The target is a DUF59 domain-containing protein, of which the sequence used here may be a single domain. Its binding site combines a glutamate-rich helix with neighboring loops that expose prolines and other nonpolar side chains.

Target sequence: MAHSEAASTAEQCRTALEDVTDPELPISIVDLGLIYEVTHDDGHVDVDMTLTAMGCPAAQLMVEEVEERLLELSDVESVDVDIVWDPVWTKDKMTEAGKQQLQSLGISV

Starting design, a helical minibinder of 84 residues: SRERRLRLMRLLQFMGYLKIFARQFGAREALERASRMTGMSAEEVLREFDDFERYMRGRSEEDARFIRSKRREFLRILERIENE

Structure prediction before any mutation:
């Protein structure tokens, strides 16, 4: 089945990841700017994701949540999540929606 | 397991809301708001910390240390409430 011209599988994956929240901040990992790249090839999805801090057990939770969420999509058969450190994450990576959400909770951004 | 992962996510989300609200409100109101956002009572939070610390012990000392650190943060908030 050809994909709709409205959204590629990779784009659908990025949208689905809006449902995945950082364990310690009530904002999606997409809105935090943690998802650097999502690619899809013949049912296989590769995700390049970063972290705001190294060595946190929460990172493994996020990786597992990403994998589980993407495997719910019909065009996704397998997922690899790579933690990458280049470019270094900064607050400027956040979406405007993410910044507004944190500001509504009183968090300075 | 998936169920255990979701429980841990909920516990950590509770702590995230608690810390955010504690900067804006008094400790008692912060607890009430974090409970409202997550559906967790203070007693449930304490049980979850105990359960996860027991589970992590022997499996990952780094994870157990992380859970203990979060539990200490929670207990400090409870202590503030008792002193209000």
């Amino acid at each position: 089945m050809a994909h709709s011209e409205a959204a590629s599988t990779a784009e659908q994956c990025r949208t689905a990841l809006e449902d995945v929240t950082d364990p310690e901040l009530p904002i999606s990992i997409v809105d935090l700017g943690l998802i650097y790249e999502v690619t899809h090839d013949d049912g296989h999805v590769d995700v390049d994701m970063t972290l705001t801090a190294m060595g946190c057990p929460a990172a493994q939770l996020m990786v597992e949540e990403v994998e589980e969420r993407l495997l719910e999509l019909s065009d996704v058969e397998s997922v690899d999540v790579d933690i990458v450190w280049d470019p270094v994450w900064t607050k400027d990576k956040m979406t405007e929606a993410g910044k507004q959400q944190l500001q509504s909770l009183g968090i300075s951004v | 397991s998936r169920e255990r992962r979701l429980r841990l996510m909920r516990l950590l989300q509770f702590m995230g809301y608690l810390k955010i609200f504690a900067r804006q409100f008094g400790a008692r109101e912060a607890l009430e708001r974090a409970s409202r956002m997550t559906g967790m009572s203070a007693e449930e939070v304490l049980r979850e910390f105990d359960d996860f610390e027991r589970y992590m012990r022997g499996r990952s000392e780094e994870d157990a240390r992380f859970i203990r650190s979060k539990r200490r943060e929670f207990l400090r908030i409870l202590e503030r409430i008792e002193n209000e």

All structures and outcomes are computed rather than measured, with the effect of each substitution inferred from the predicted interface.

At the start, binder helix 1 runs across the site. Its Arg2 and Arg5 pair with glutamates of the target helix, its Met9 and Leu12 cover target Pro23, and its Ile20 rests against target Pro26, Leu105 and Ile107. Binder helix 4 adds contacts with target Pro57 and Glu24. Each variant is compared with its parent, the best design up to that point.

## Variant 1: Asp63 to Asn

Changing Asp63 to Asn in binder helix 4 is predicted to impair binding. The aspartate lies against target Pro57, and asparagine keeps its shape while removing its charge. The variant cannot be placed reliably on the target, so the cause is unclear. The starting design remains the parent.

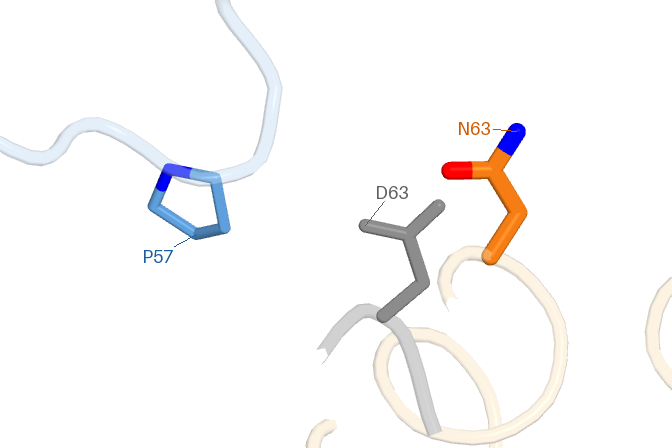
Asp63 to Asn beside target Pro57, with the old side chain in gray, the new one in orange and target residues in blue. In every panel, a dashed line is a polar contact in that particular model; the text follows the consensus of the predictions, so the two can differ.

## Variant 2: Arg2 to Trp

With Arg2 to Trp, at the beginning of binder helix 1, computed binding goes down sharply. Arginine forms a salt bridge with target Glu68, which the bulky, neutral indole cannot reproduce. That loss may explain why no dependable binding mode emerges, and the substitution is dropped.

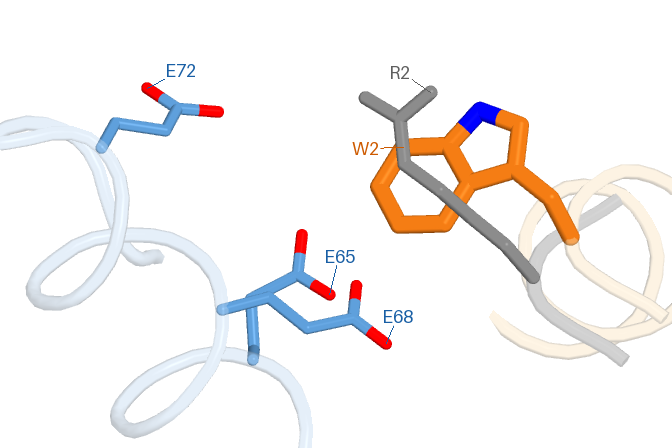
Arg2 to Trp with target Glu65, Glu68 and Glu72.

## Variant 3: Arg2 to Lys

Arg2 to Lys, at the same binder position, is predicted to be roughly neutral. Lysine preserves both the packing and the salt bridge with target Glu68. Together with the tryptophan result, this suggests that a flexible, positive side chain matters more than the guanidinium group itself. The parent keeps arginine.

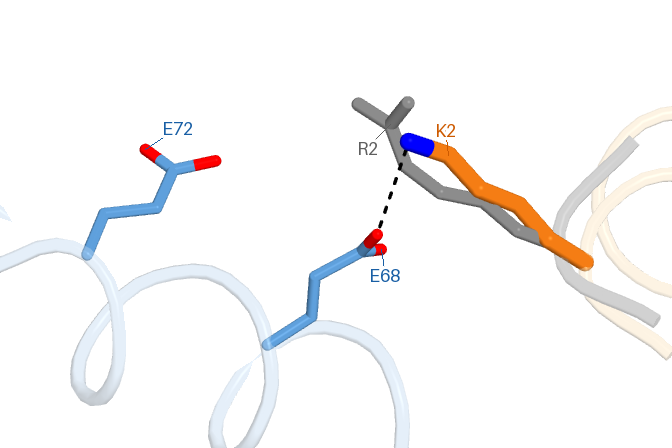
Arg2 to Lys with target Glu68 and Glu72.

## Variant 4: Val45 to Ala and Met56 to Tyr

Made together in binder helix 3, Val45 to Ala and Met56 to Tyr are predicted to improve binding. Neither position touches the target consistently, before or after, so the contacts do not explain the gain. An effect on the binder's own packing is possible, but neither substitution can be credited alone. Both are carried into the new parent.

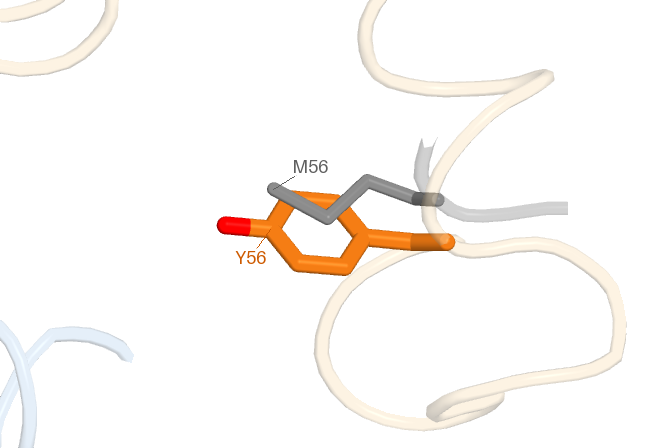
Met56 to Tyr, with no target residue near enough to be drawn.

## Variant 5: Asp63 to Asn

In the new parent, binder Asp63 to Asn is again predicted to be deleterious. The aspartate now only grazes target Pro57, whereas asparagine sits more fully against it. Elsewhere, however, binder Met9 loses contact with target Pro23, which may outweigh the local gain. Aspartate is retained.

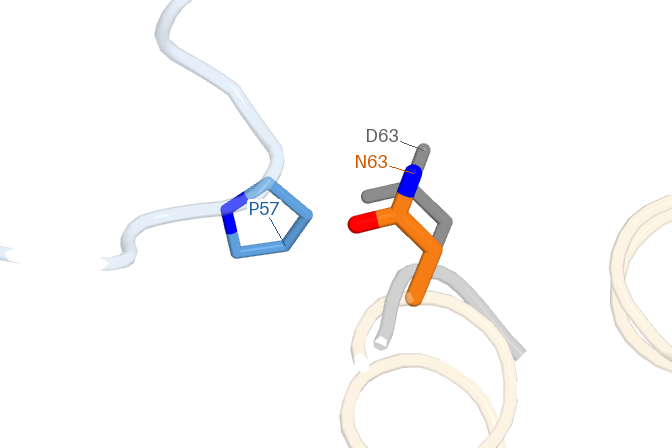
Asp63 to Asn next to target Pro57.

## Variant 6: Met9 to Val

Met9 to Val, in binder helix 1, is predicted to destabilize the complex severely. The long, flexible methionine spans target Pro23 and Leu61. Valine is probably too short to do so, and its branched shape is less favorable in a helix, although the variant's position is too uncertain to confirm either explanation. Methionine stays.

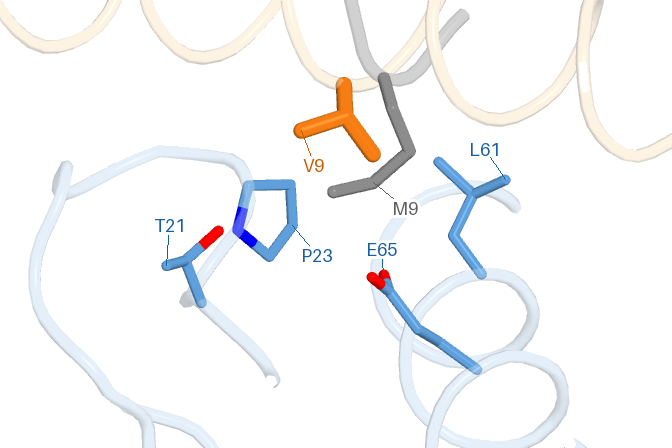
Met9 to Val among target Thr21, Pro23, Leu61 and Glu65.

## Variant 7: Leu8 to Arg

Computed binding goes up with Leu8 to Arg in binder helix 1. Leucine touches only target Leu61. Arginine keeps that contact, lies along target Glu65 and forms salt bridges with Glu65 and Glu68. Its aliphatic stem and charged tip appear well suited to this border between nonpolar and acidic surface.

The binder also shifts. Its Arg2 leaves target Glu68 for Glu72, while its Arg5 stops packing against target Glu64 and approaches the like-charged target Arg69. The gain may therefore reflect the whole rearrangement. This variant becomes the parent.

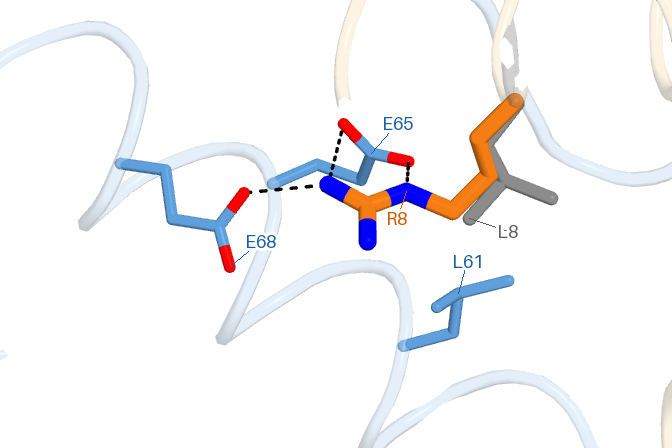
Leu8 to Arg with target Leu61, Glu65 and Glu68, with the old binder superimposed on the new pose.

## Variant 8: Lys19 to Arg

Lys19 to Arg, further along binder helix 1, leaves computed binding essentially unchanged. Lysine forms a salt bridge with target Glu24, whereas arginine hydrogen bonds to the backbone of that residue. One polar contact seems to compensate for the other, and the parent keeps lysine.

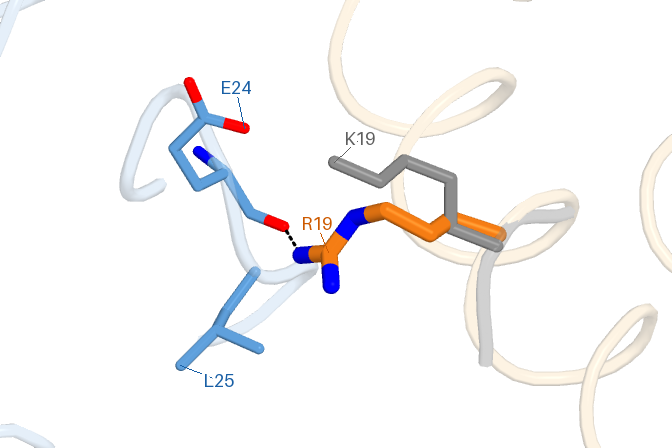
Lys19 to Arg beside target Glu24 and Leu25.

## Variant 9: Arg5 to Leu

A binder carrying Arg5 to Leu in helix 1 is predicted to bind far more weakly. The arginine lies against target Glu68 and Arg69 and pairs with Glu72. Leucine removes any repulsion from target Arg69, yet the variant finds no well-defined position. The salt bridge is plausibly worth more than the nearby like charge costs, and arginine stays.

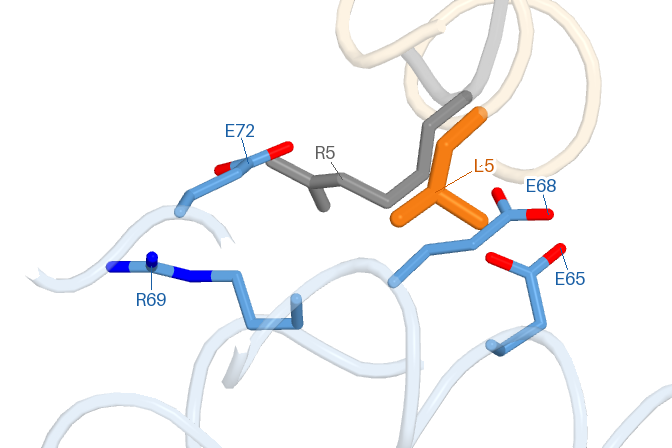
Arg5 to Leu, overlaid on the parent's pose, with target Glu65, Glu68, Arg69 and Glu72.

## Variant 10: Gln13 to Asn

Gln13 to Asn, midway along binder helix 1, is predicted to stabilize the complex substantially. Both amides touch target Thr21 and hydrogen bond to it, but asparagine also contacts target Pro26. Being one methylene shorter, it may fit this loop more snugly and lose less flexibility on binding. Binder Arg8 gives up its packing against target Glu65 but keeps the salt bridge. The variant becomes the parent.

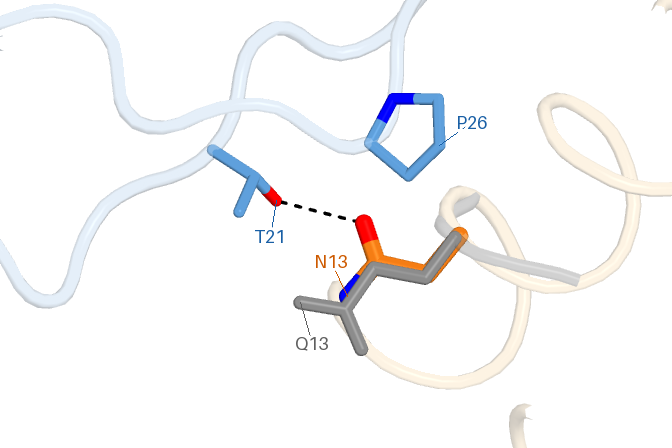
Gln13 to Asn with target Thr21 and Pro26.

## Variant 11: Ile20 to Val and Glu73 to Lys

Combining Ile20 to Val in binder helix 1 with Glu73 to Lys in helix 4 is predicted to impair binding greatly. The isoleucine covers a nonpolar patch formed by target Pro26, Leu105 and Ile107, while the glutamate has no persistent target contact. Valine may cover the patch less well, but the charge reversal could also contribute, and the variant yields no trustworthy arrangement to inspect. Neither substitution is kept.

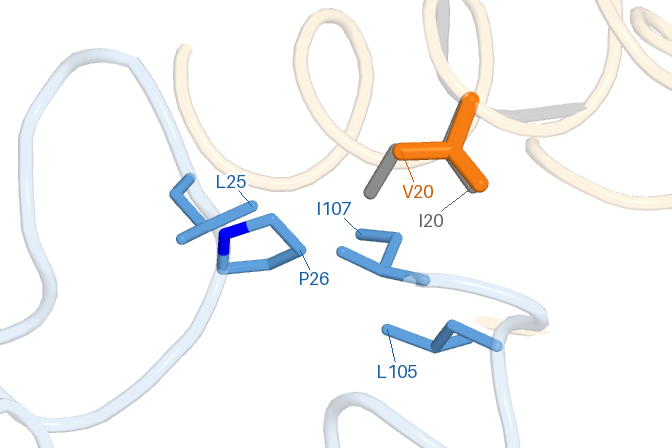
Ile20 to Val, overlaid on the parent's pose, with target Leu25, Pro26, Leu105 and Ile107.

## Variant 12: Glu62 to Phe

Glu62 to Phe, in binder helix 4, is predicted to be strongly deleterious. Both side chains rest against target Gln60, but binder Ser60 loses its hydrogen bond to that residue. Packing is also lost between binder Asn13 and target Thr21, and between binder Ile20 and target Pro26. The aromatic ring may disturb how the binder is seated, even as far away as helix 1. Glutamate is retained.

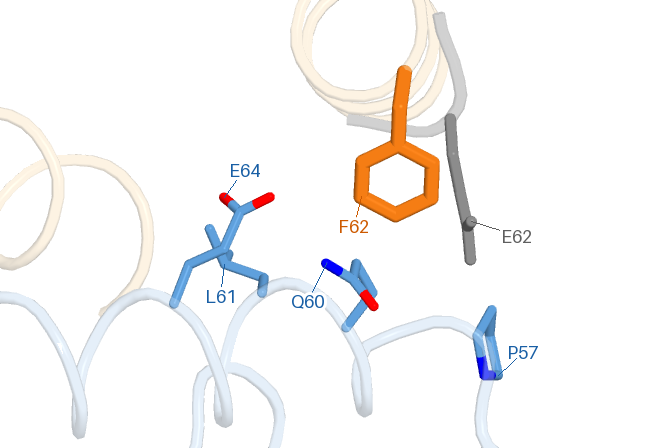
Glu62 to Phe with target Pro57, Gln60, Leu61 and Glu64.

## Variant 13: Arg5 to Tyr

Changing binder Arg5 to Tyr sends computed binding steeply down. In this parent, the arginine contacts target Glu65, Glu68 and Arg69 and forms a salt bridge with Glu72. With tyrosine, as with leucine, the binder's placement becomes uncertain. Both replacements are uncharged, which points to a need for positive charge here. The parent is unchanged.

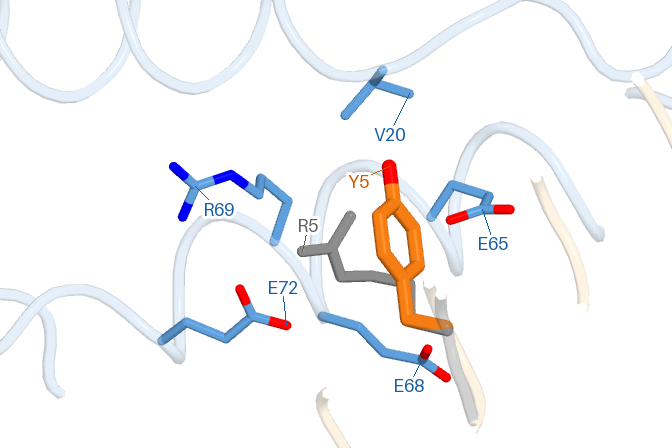
Arg5 to Tyr, overlaid on the parent's pose, with target Val20, Glu65, Glu68, Arg69 and Glu72.

## Variant 14: Leu12 to Glu

Leu12 to Glu, in binder helix 1, is predicted to destabilize the complex markedly. Leucine covers the nonpolar ring of target Pro23, and no reliable complex is obtained with glutamate. Burying a carboxylate there, on an already acidic surface, is probably costly. Leucine stays.

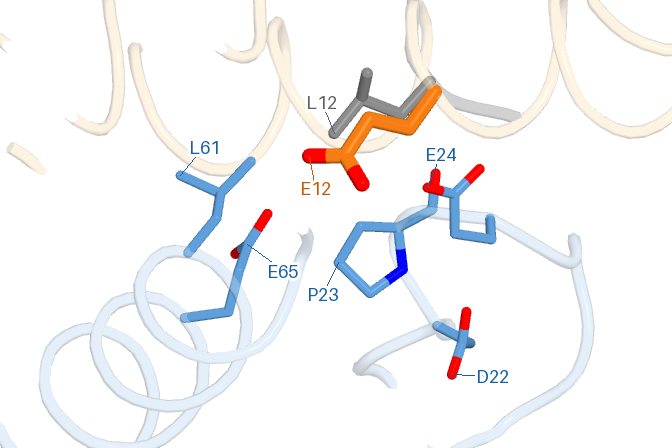
Leu12 to Glu, overlaid on the parent's pose, with target Asp22, Pro23, Glu24, Leu61 and Glu65.

## Variant 15: Arg8 to His

With Arg8 to His, the binder is predicted to bind much more weakly. Histidine still touches target Leu61, but this shorter, mostly neutral side chain loses the salt bridges to target Glu65 and Glu68. The binder shifts, and its Arg2 moves from target Glu72 toward Glu65 and Glu68. Since leucine also lacks these bridges, they likely underlie the preference for arginine, which is retained.

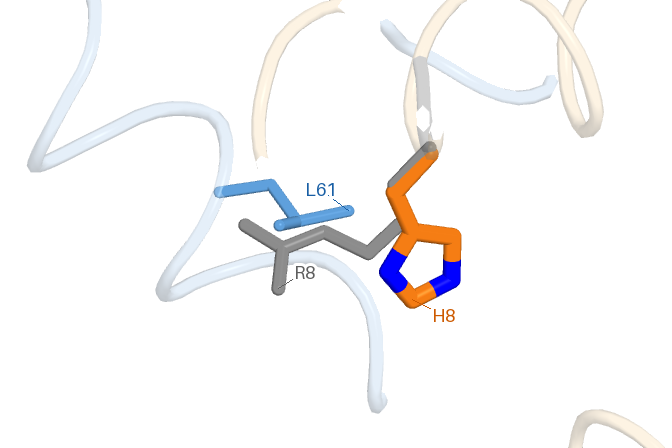
Arg8 to His beside target Leu61, with the old binder superimposed on the new pose.

## Variant 16: Arg23 to Asp

Arg23 to Asp, late in binder helix 1, is predicted to impair binding severely. Neither residue makes a lasting target contact, so the contacts offer no explanation. Aspartate may weaken the helix or reduce attraction to the acidic target. The substitution is discarded.

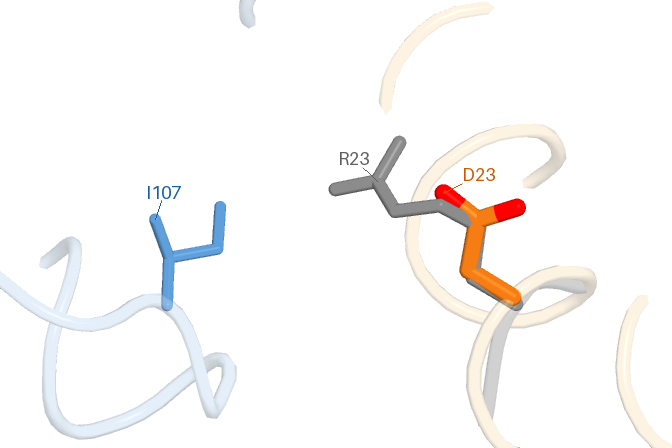
Arg23 to Asp with target Ile107.

## The final design

The best design overall is variant 10, which is predicted to bind far more tightly than the starting design, with a confidently modelled interface. It carries Leu8 to Arg, Gln13 to Asn, Val45 to Ala and Met56 to Tyr.

Final sequence: SRERRLRRMRLLNFMGYLKIFARQFGAREALERASRMTGMSAEEALREFDDFERYYRGRSEEDARFIRSKRREFLRILERIENE

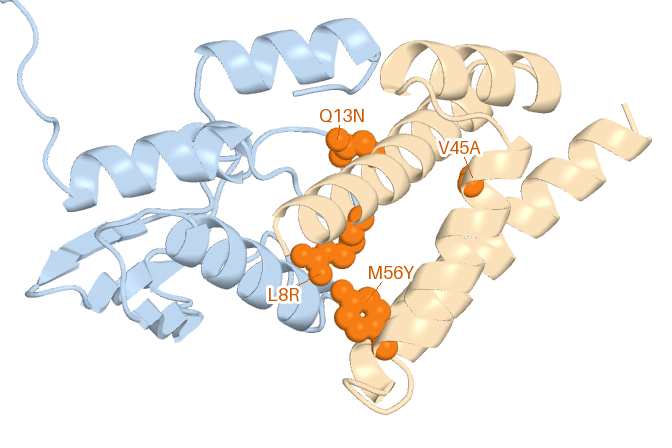
The final complex, with the target in pale blue, the binder in pale orange and the side chains that differ from the start as orange spheres.

## What the target wants from a binder

The predictions favor long, positive side chains at binder positions 2, 5 and 8, facing target Glu65, Glu68 and Glu72. Arginine is the best of the residues tried at 5 and 8, while lysine and arginine serve about equally at 2, as they do at 19 opposite target Glu24.

Against the target loops, they favor a short amide at binder position 13 and sizable nonpolar side chains at 9, 12 and 20, although position 20 is never varied alone. In the final model, binder Met9 meets target Asp19 and Val20, binder Leu12 covers target Pro23, and binder Ile20 spans target Pro26, Leu105 and Ile107. On binder helix 4, Glu62 and Asp63 are preferred beside target Gln60, and the untested Phe66 packs broadly around target Pro23 and Pro57.

The predictions disfavor uncharged replacements for the binder arginines facing the acidic helix, a short branched residue at binder position 9, acidic residues at 12 or 23, an aromatic ring at 62 and an amide at 63.